# Redesigning an antibody Fv against a MerR family transcriptional regulator

The target, a MerR family transcriptional regulator from Pseudomonadota: MTTHIAEGVWLNTSDICSFDHLVEVSGLTRDDLSDLIEAGIIEPSNQDPGNYFFYTHCIVIARTARRLRDDFELDSHGLALTLKLLDRIDRLETELADAQARLGMSRHAGR

The starting Fv, with VH and VL each numbered sequentially: VH: EVKLVESGGGLVKPGGSLKLSCTASGISLSDFLMSWVRQIPEKRLEWVASITKHGTQYYPDSVKGRFTISRDNVRNILYLQMSSLRSEDTALYYCARIRGNHYWGQGTLVTVSS VL: DIVMTQAAFSNPVTLGTSASISCRSTKSLRSIFAPDKLYWYLQKPGQSPQLLIYQGSVKNSGVPDRFSSSGSGTDFTLRISRVEAEDVGVYYCAQGVDTSYTFGGGTKLEIK

Folding the sequences together gives this model.
């Protein structure tokens, strides 16, 4: 499930939406979104802290985050932590798969 | 306009202590993850501390146990308390925001020398 | 513990020609929620670092069109077409995948 979300966000040069629009269309609170920014889960398309804009791929991420918030009754800090942990798990699984592939290649090449 | 101004750097002997300050204007430090990043002149940048908007602190192993990041939300000042200083801690220390928007101060120089 | 590797110097370039700066990470910078967590900074002499590129390829506001970043995963390239005198400085790549940040050693851009 989580890897398909990443595939859906490859078009980061798409339309831009405002912070207010992202709140409206995602169903997340401003605190939810602020914590996602500070955790590094989403990043604004600009560097003006009083007037953030986002690429539209952030809508997909925010709606996924909203589902997690609702399914597990998370507060904004818990939501950001949960998404960070999911990202870390995916990373570790990728590292494990890469290490296993190298191990198979090493055994094949170095027998 | 966001402005970060560091102070408190200076010359200190190995084993000594210093407390760095970063005065912020144009942002409220309580709303953001804030960091200290150091640089040996014309050499690598090294992250040394972060404090989240919720108060959680992070450090690399190279400074853990010797450095403490904190902030005063009323005065809007970020601090780095450094102790047990070593010669390899000699660097220009920047106050920075490196999540969301990216802002850097001008740095304050810490020299650890006998 | 992601190590970011850059060559210390670019080949000196003639004004108006292209320059490329490479950056390699020991682990993938990809996130399941966002583009690669790669950043490019320029540090001009006597100044603090300035953000050029974030999210792997997004130019910061005010960065000229002649700057671009390409690559993904572990290999990244910052490209400067039509190099100008103001582009002189040290270029750092950095990763922000988790709570720790790591920076490349920096690549110094020199003009012939």
């Amino acid at each position: 499930m989580t890897t398909h979300i990443a595939e859906g966000v490859w078009l980061n040069t798409s339309d831009i939406c405002s912070f207010d629009h992202l709140v409206e269309v995602s169903g997340l609170t401003r605190d939810d979104l602020s914590d996602l920014i500070e955790a590094g889960i989403i990043e604004p398309s600009n560097q003006d802290p009083g007037n953030y804009f986002f690429y539209t791929h952030c809508i997909v991420i925010a709606r996924t985050a909203r589902r997690l918030r609702d399914d597990f009754e998370l507060d904004s800090h818990g939501l950001a932590l949960t998404l960070k942990l999911l990202d870390r798990i995916d990373r570790l699984e990728t590292e494990l798969a890469d290490a296993q592939a190298r191990l198979g290649m090493s055994r094949h090449a170095g027998r | 306009e966001v402005k970060l101004v560091e102070s408190g750097g200076g010359l200190v002997k190995p084993g000594g202590s210093l407390k760095l300050s970063c005065t912020a204007s144009g942002i409220s430090l309580s709303d953001f993850l804030m960091s200290w990043v150091r640089q040996i002149p014309e050499k690598r940048l090294e992250w040394v501390a972060s404090i989240t908007k919720h108060g959680t602190q992070y450090y690399p192993d190279s400074v853990k146990g010797r450095f403490t990041i904190s902030r005063d939300n009323v005065r809007n000042i970020l601090y780095l308390q450094m102790s047990s200083l070593r010669s390899e801690d000699t660097a220009l220390y920047y106050c920075a925001r490196i999540r969301g928007n990216h802002y850097w101060g001008q740095g304050t120089l810490v020299t650890v020398s006998s | 513990d992601i190590v970011m590797t850059q060559a210390a110097f670019s080949n000196p370039v003639t004004l108006g020609t292209s320059a490329s700066i490479s950056c390699r990470s020991t682990k993938s910078l990809r996130s399941i929620f966002a583009p690669d967590k790669l950043y490019w900074y320029l540090q001009k002499p006597g100044q603090s670092p300035q953000l050029l590129i974030y999210q792997g390829s997004v130019k910061n506001s005010g960065v000229p069109d002649r700057f671009s970043s390409s690559g993904s995963g572990t290999d990244f390239t910052l490209r400067i077409s039509r190099v100008e005198a103001e582009d002189v400085g040290v270029y750092y790549c950095a990763q922000g995948v988790d709570t720790s940040y790591t920076f490349g050693g920096g690549t110094k851009l020199e003009i012939k």

All structures and binding effects described here were computed, and only experiments could confirm them.

## Round 1: VL K27N/N60H

VL K27N/N60H was predicted to impair binding relative to the starting design. In CDR-L1, K27 had formed a salt bridge with target E95, while N60 in CDR-L2 had rested against target Q47. Asparagine cannot supply the lysine's charge, but the variant could not be placed reliably on the target, so the cause remained uncertain. Neither substitution was kept.

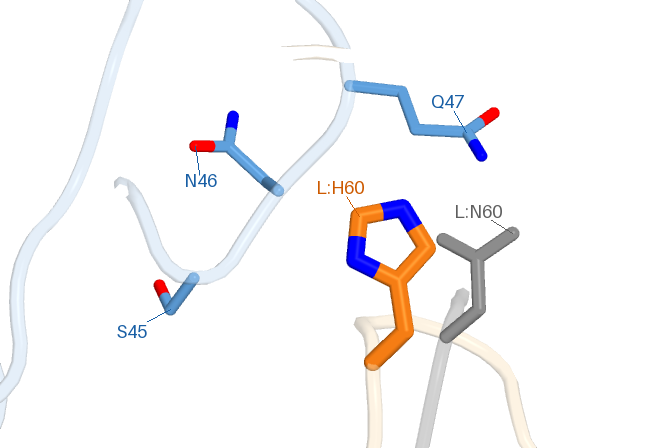
VL N60H near target S45, N46 and Q47, with the old side chain gray, the new one orange and the target blue. Throughout, dashed lines are the polar contacts of just the one model drawn; the text goes by what most predictions agree on, which may be fewer bonds.

## Round 2: VH Y103F and VL I32S

Pairing VH Y103F with VL I32S left predicted binding about the same, and the start remained the running best. The CDR-H3 ring lost its contact with target P49. In CDR-L1, serine hydrogen-bonded to target D90 but gave up the isoleucine's packing against L86, D87 and D90, and neighboring VL F33 lost some packing too. The polar gains may have offset these losses.

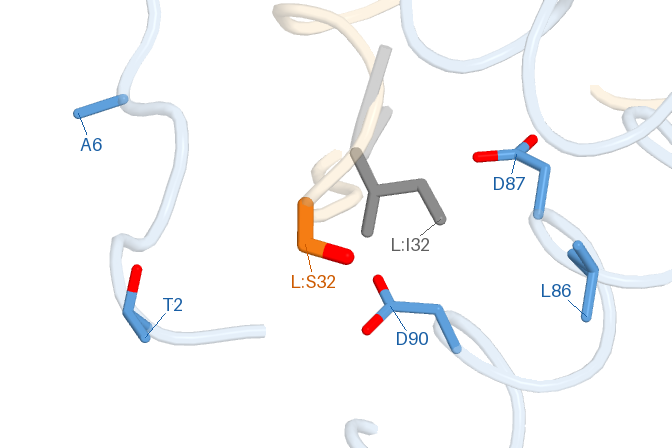
VL I32S beside target L86, D87 and D90.

## Round 3: VH N101K and VL R30W

VH N101K with VL R30W was predicted to impair binding severely and was discarded. N101 in CDR-H3 had nestled among target Q47, P49 and Y52, hydrogen-bonding to Y52 and the Q47 backbone. VL R30 had bonded to target R91 through its own backbone. A long, charged lysine may fit the asparagine's niche poorly, though no dependable model of the complex emerged to show this.

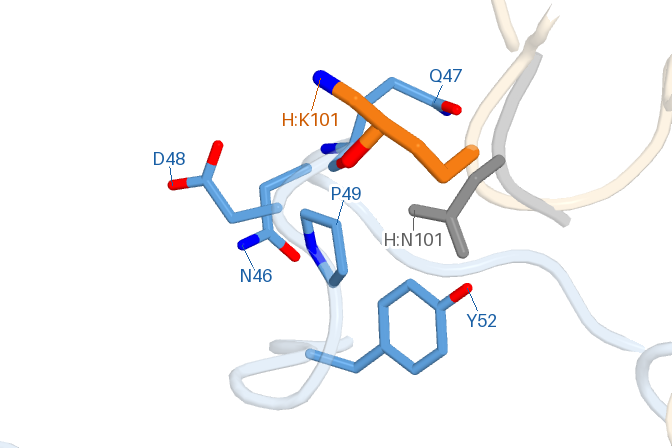
VH N101K among target Q47, P49 and Y52.

## Round 4: VL S57A

VL S57A made no appreciable difference to predicted binding and was not kept. Neither serine nor alanine at this CDR-L2 position touched the target consistently. Elsewhere, VL V97 gained a backbone hydrogen bond to target K84, while VL K27 lost its salt bridge with target E95.

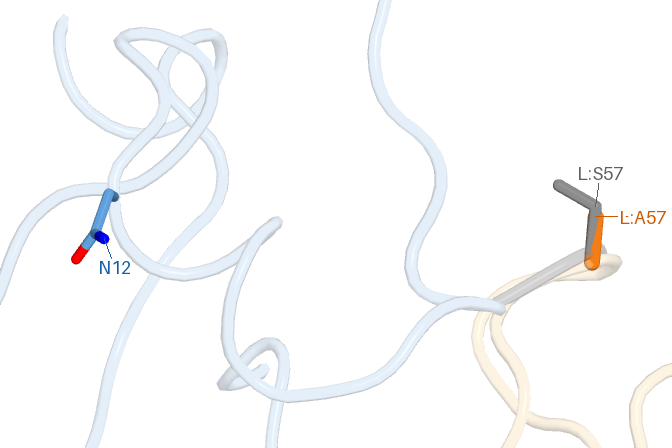
VL S57A with target N12.

## Round 5: VH R97H/R99Y and VL S31W

Together, VH R97H/R99Y and VL S31W were predicted to impair binding greatly, so the starting design stood. Both CDR-H3 arginines had engaged target E38, R97 through a salt bridge and R99 through a hydrogen bond to its backbone. VL S31 had hydrogen-bonded to target D87. The variant had no trustworthy bound arrangement. Removing E38's partners and crowding D87 with tryptophan were both plausible causes.

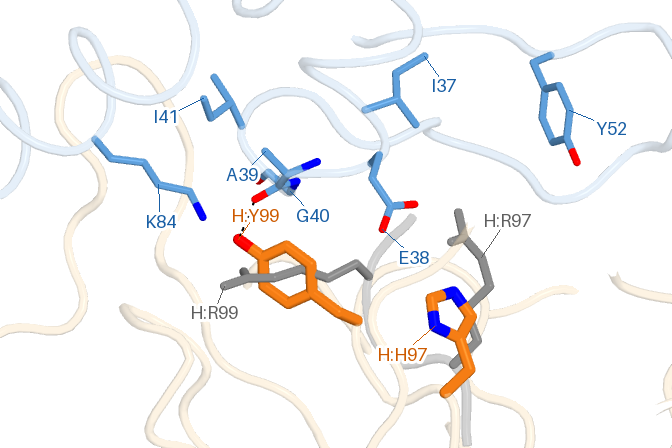
VH R97H/R99Y around target E38, G40 and Y52.

## Round 6: VH H54Y

VH H54Y was predicted to improve binding and became the running best. The CDR-H2 histidine had packed against target H77 and hydrogen-bonded to it. Tyrosine kept that packing and also lay against target D35, which became its hydrogen-bond partner. As the only substitution, it accounted for the gain, probably because its longer aromatic side chain could span both residues and offer a hydroxyl to the carboxylate.

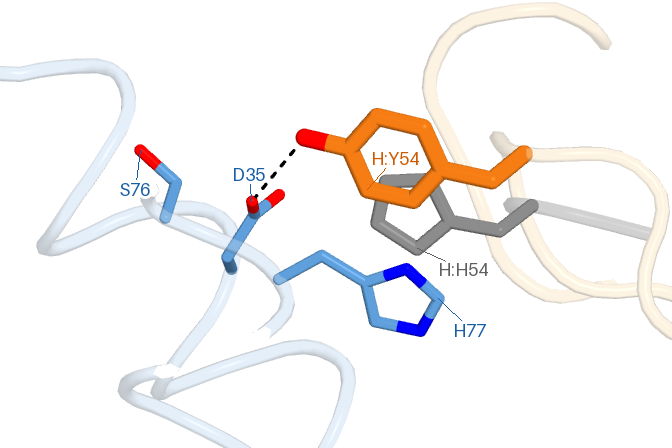
VH H54Y near target D35 and H77.

## Round 7: VH F32V/N101Q

Adding VH F32V/N101Q was predicted to improve binding further, and both were carried forward. Valine in CDR-H1 leaned on target E38 as phenylalanine had. In CDR-H3, glutamine traded the asparagine's hydrogen bond to target Y52 for bonds to the backbone of target N46, D48 and N51, while packing against Q47 and Y52. Its extra methylene may have brought the amide within reach of that loop's backbone, although the valine could also have contributed.

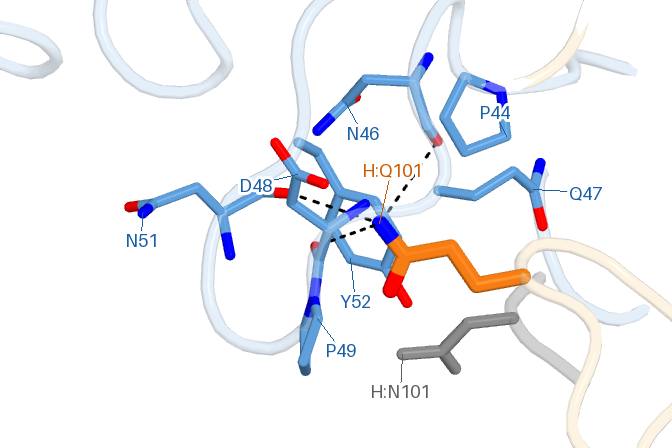
VH N101Q beside target N46, Q47, D48, N51 and Y52.

## Round 8: VH Q101R and VL S61N

VH Q101R with VL S61N was predicted to impair binding sharply and was dropped. VL S61 had only grazed target D48, whereas VH Q101 had bonded along the target loop's backbone. No reliable complex was obtained. As with lysine in round 3, a long cation may have been a poor replacement for an amide, but neither was tested alone.

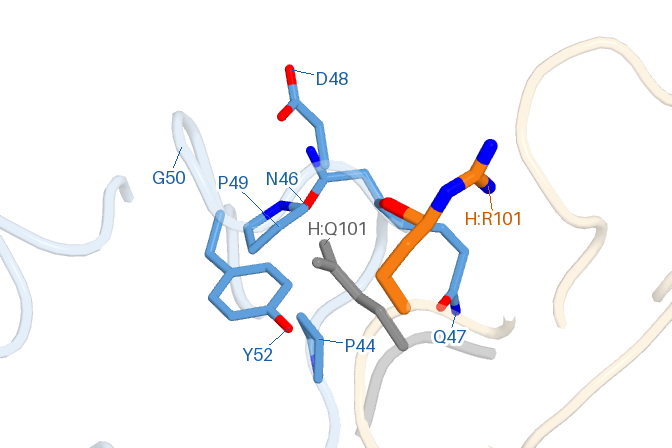
VH Q101R near target N46, Q47, D48 and Y52.

## Round 9: VH Y54Q and VL I32L/V58R

The combination of VH Y54Q and VL I32L/V58R was predicted to impair binding, leaving the running best in place. VH Q54 still hydrogen-bonded to target D35 but no longer packed against it. VL L32 reproduced the isoleucine's contacts, and VL R58 added a hydrogen bond to target Y55. Elsewhere, VH Q101 and VL Q55 lost bonds to the target backbone. Those losses and the missing ring may have outweighed the gains, which included CDR-L1 backbone bonds to target R91.

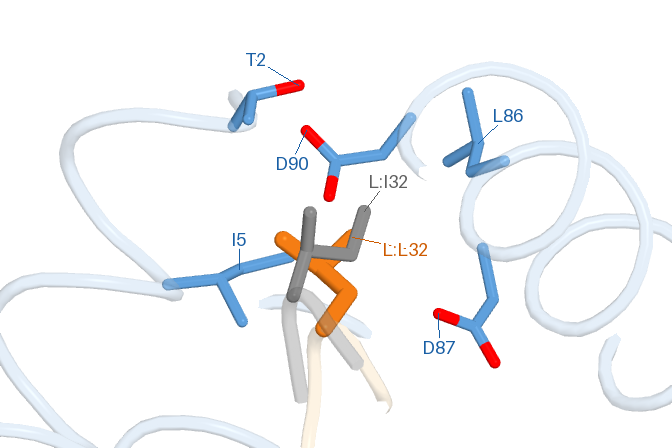
VL I32L next to target L86, D87 and D90.

## Round 10: VL F33L/V58P

VL F33L/V58P was predicted to impair binding by a wide margin and was set aside. F33 in CDR-L1 had covered a hydrophobic patch formed by target I41, I61 and L83, and the smaller leucine no longer reached I61. In CDR-L2, proline only skimmed target Y55, where valine had packed. Poorer coverage of either surface could explain the result, as could proline's constraint on the loop.

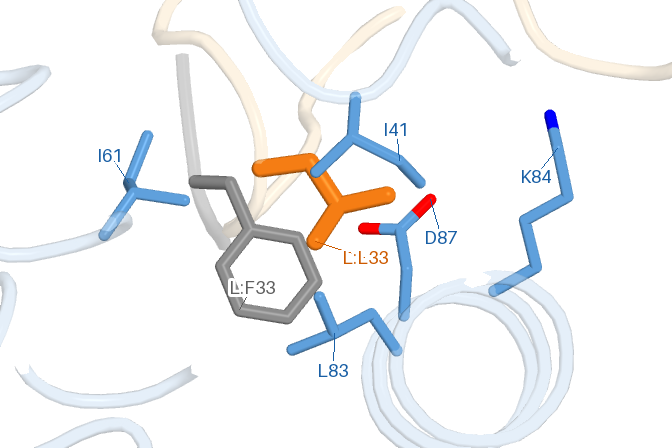
VL F33L among target I41, I61, L83 and D87.

## Round 11: VL S31T/N60L

VL S31T/N60L was predicted to improve binding, giving a new running best. Threonine packed against target D87 in place of the serine's hydrogen bond. Leucine kept the asparagine's contact with target Q47 and extended it to S45, while VL Y54 settled against target E43. Some neighboring contacts with target S45 and Q47 disappeared, so the added packing seemed to outweigh several lost interactions.

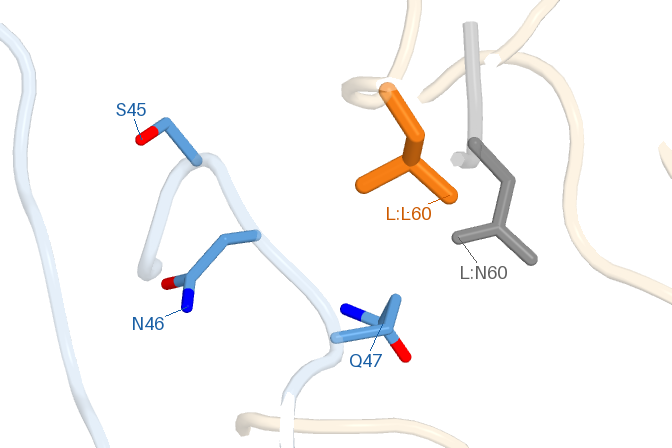
VL N60L alongside target S45, N46 and Q47.

## Round 12: VH D31N/R99E and VL Q55P

VH D31N/R99E with VL Q55P was predicted to impair binding heavily, and none was retained. Glutamate at VH 99 lost the arginine's hydrogen bonds to the backbone of target E38 and A39 and put a negative charge near target E43. VH Q101 also lost backbone partners. VH 31 stayed marginal to the interface, and VL P55 packed against target E43. Charge repulsion was a likely contributor, though the proline may have shared the blame.

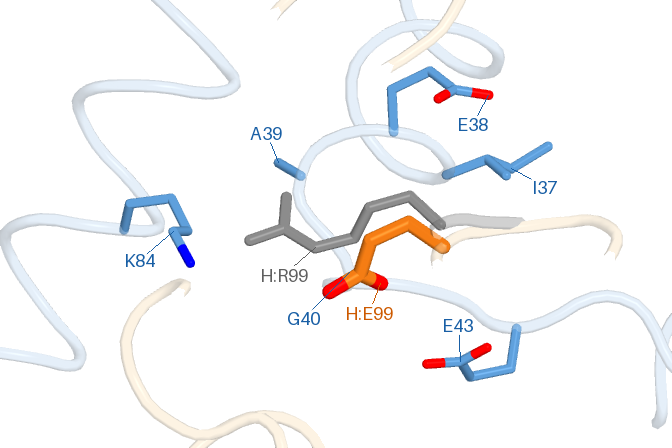
VH R99E near target E38, A39, E43 and K84.

## Round 13: VL P35Y/V58L/T99D

The trio VL P35Y/V58L/T99D was predicted to improve binding and joined the running best. Neither P35 in CDR-L1 nor T99 in CDR-L3 had held a stable contact in the preceding best design. Tyrosine now hydrogen-bonded to the backbone of target G40 and I41 and packed against I61, while aspartate formed a salt bridge with target K84. Leucine preserved the contact with target Y55. Recruiting idle positions probably helped, although VL D98 ended up near the like-charged target D87.

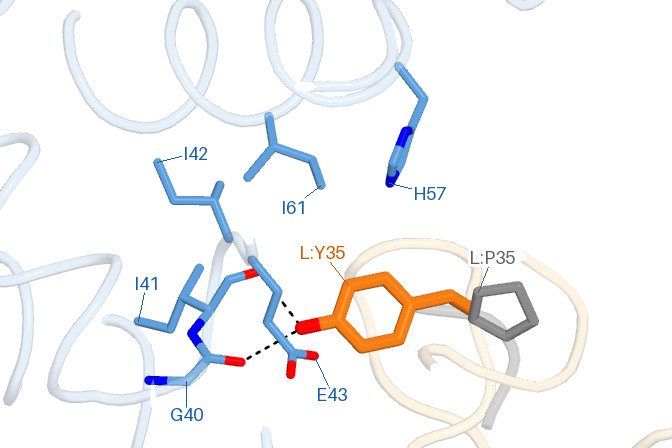
VL P35Y beside target G40, I41 and I61.

## Round 14: VH L33F and VL R30K

Predicted binding hardly moved with VH L33F and VL R30K, so neither was adopted. VH 33 kept its backbone hydrogen bond to target E38, and VL K30 made one to target R91, which the arginine had only brushed. Both positions worked through the main chain, which may explain why these side-chain changes mattered little.

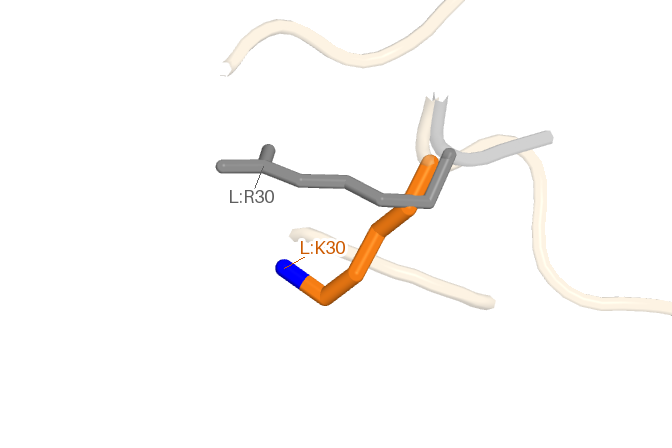
VL R30K, with no target residue close enough to be drawn.

## Round 15: VL K59R

With VL K59R, binding was predicted to stay essentially level, and lysine was retained. Either residue at this CDR-L2 position hydrogen-bonded to target Y55 through its backbone. The swap thus preserved both the charge and the contact.

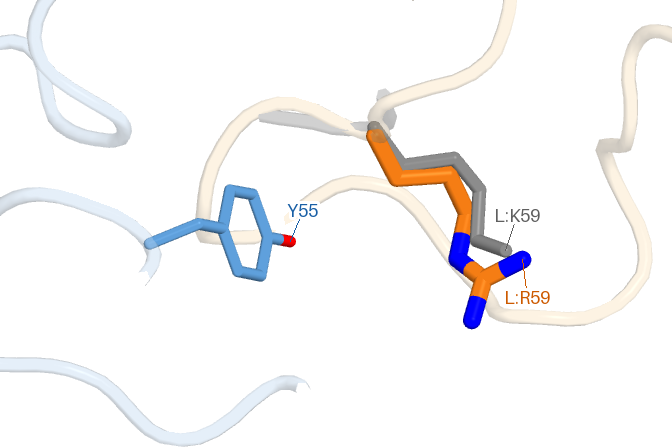
VL K59R next to target Y55.

## Round 16: VL I32M

VL I32M was predicted to be roughly neutral and was not carried forward. Methionine matched the isoleucine's packing against target L86, D87 and D90, along with its backbone hydrogen bond to D87. VL K27 and VL F33 lost packing against target E95 and D87, respectively, at no evident cost.

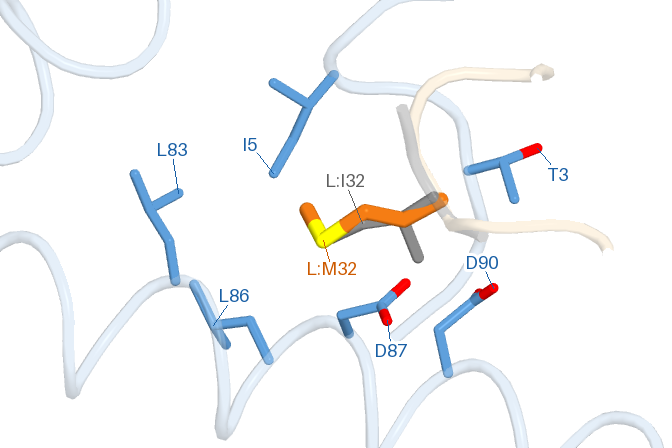
VL I32M near target L86, D87 and D90.

## Round 17: VH R99L and VL V97L

VH R99L with VL V97L neither clearly improved nor impaired predicted binding, and the running best stood. VH L99 still touched target G40 but lost the bond to the E38 backbone, while VL L97 lay against target R91 as valine had. New contacts from VH K53 and Q101 may have compensated. In this setting, a positive charge at VH 99 appeared dispensable.

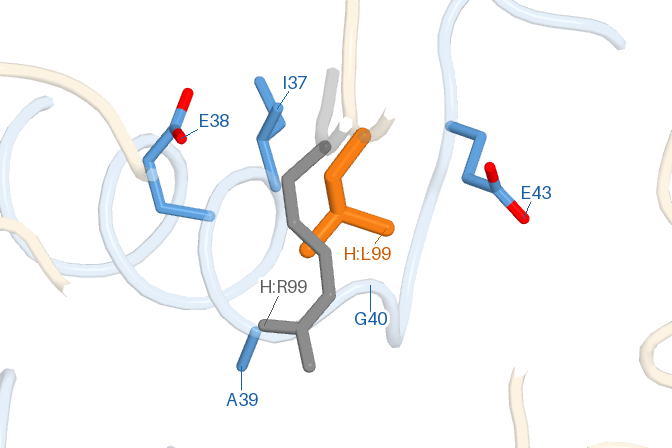
VH R99L beside target E38, A39 and G40.

## The final design

The best design overall came from round 13 and carried VH F32V/H54Y/N101Q and VL S31T/P35Y/V58L/N60L/T99D. Together, these substitutions were predicted to improve binding greatly over the start, and the interface was modelled with confidence.

Its sequence: VH: EVKLVESGGGLVKPGGSLKLSCTASGISLSDVLMSWVRQIPEKRLEWVASITKYGTQYYPDSVKGRFTISRDNVRNILYLQMSSLRSEDTALYYCARIRGQHYWGQGTLVTVSS VL: DIVMTQAAFSNPVTLGTSASISCRSTKSLRTIFAYDKLYWYLQKPGQSPQLLIYQGSLKLSGVPDRFSSSGSGTDFTLRISRVEAEDVGVYYCAQGVDDSYTFGGGTKLEIK

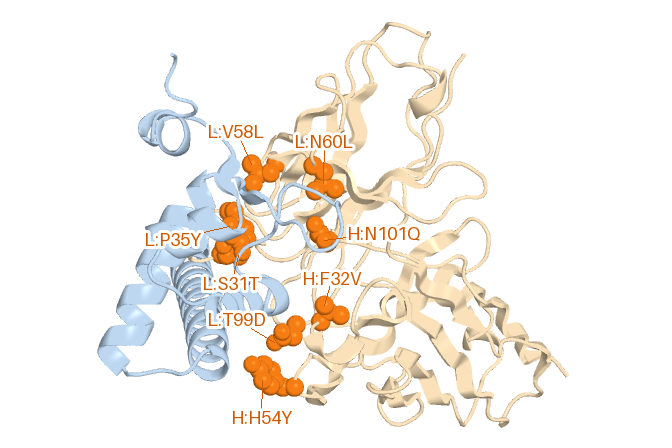
The final complex, with the target pale blue, the binder pale orange and side chains that differ from the start as orange spheres.

## What this target wants from a binder

Around the acidic target residues D35 and E38, the predictions favored a tyrosine at VH 54, able both to pack and to hydrogen-bond. This was the only gain traced to a single substitution. Basic residues at VH 53 and 97 supplied the salt bridges there, and VL K37, Y39 and Q55 engaged target E43.

Along the target loop from S45 to Y52, the favored designs used uncharged side chains: glutamine at VH 101 to bond with the backbone, and leucine at VL 60 to pack against S45 and Q47. Valine or leucine at VL 58 covered target Y55.

The hydrophobic patch at target I41, I61 and L83 was best served by aromatics, with phenylalanine at VL 33 and tyrosine at VL 35. Nearby, aspartates at VL 98 and 99 complemented target K84, R88 and R91. There was latitude at VL 32, 57 and 59, and VH 99 accepted leucine.

The predictions argued against lysine or arginine at VH 101, an acid at VH 99, removing both CDR-H3 arginines, shrinking VL F33, tryptophan at VL 30 or 31, and proline at VL 55 or 58. Each was tried alongside other substitutions, so the blame is inferred, but all appeared in designs predicted to bind far more weakly.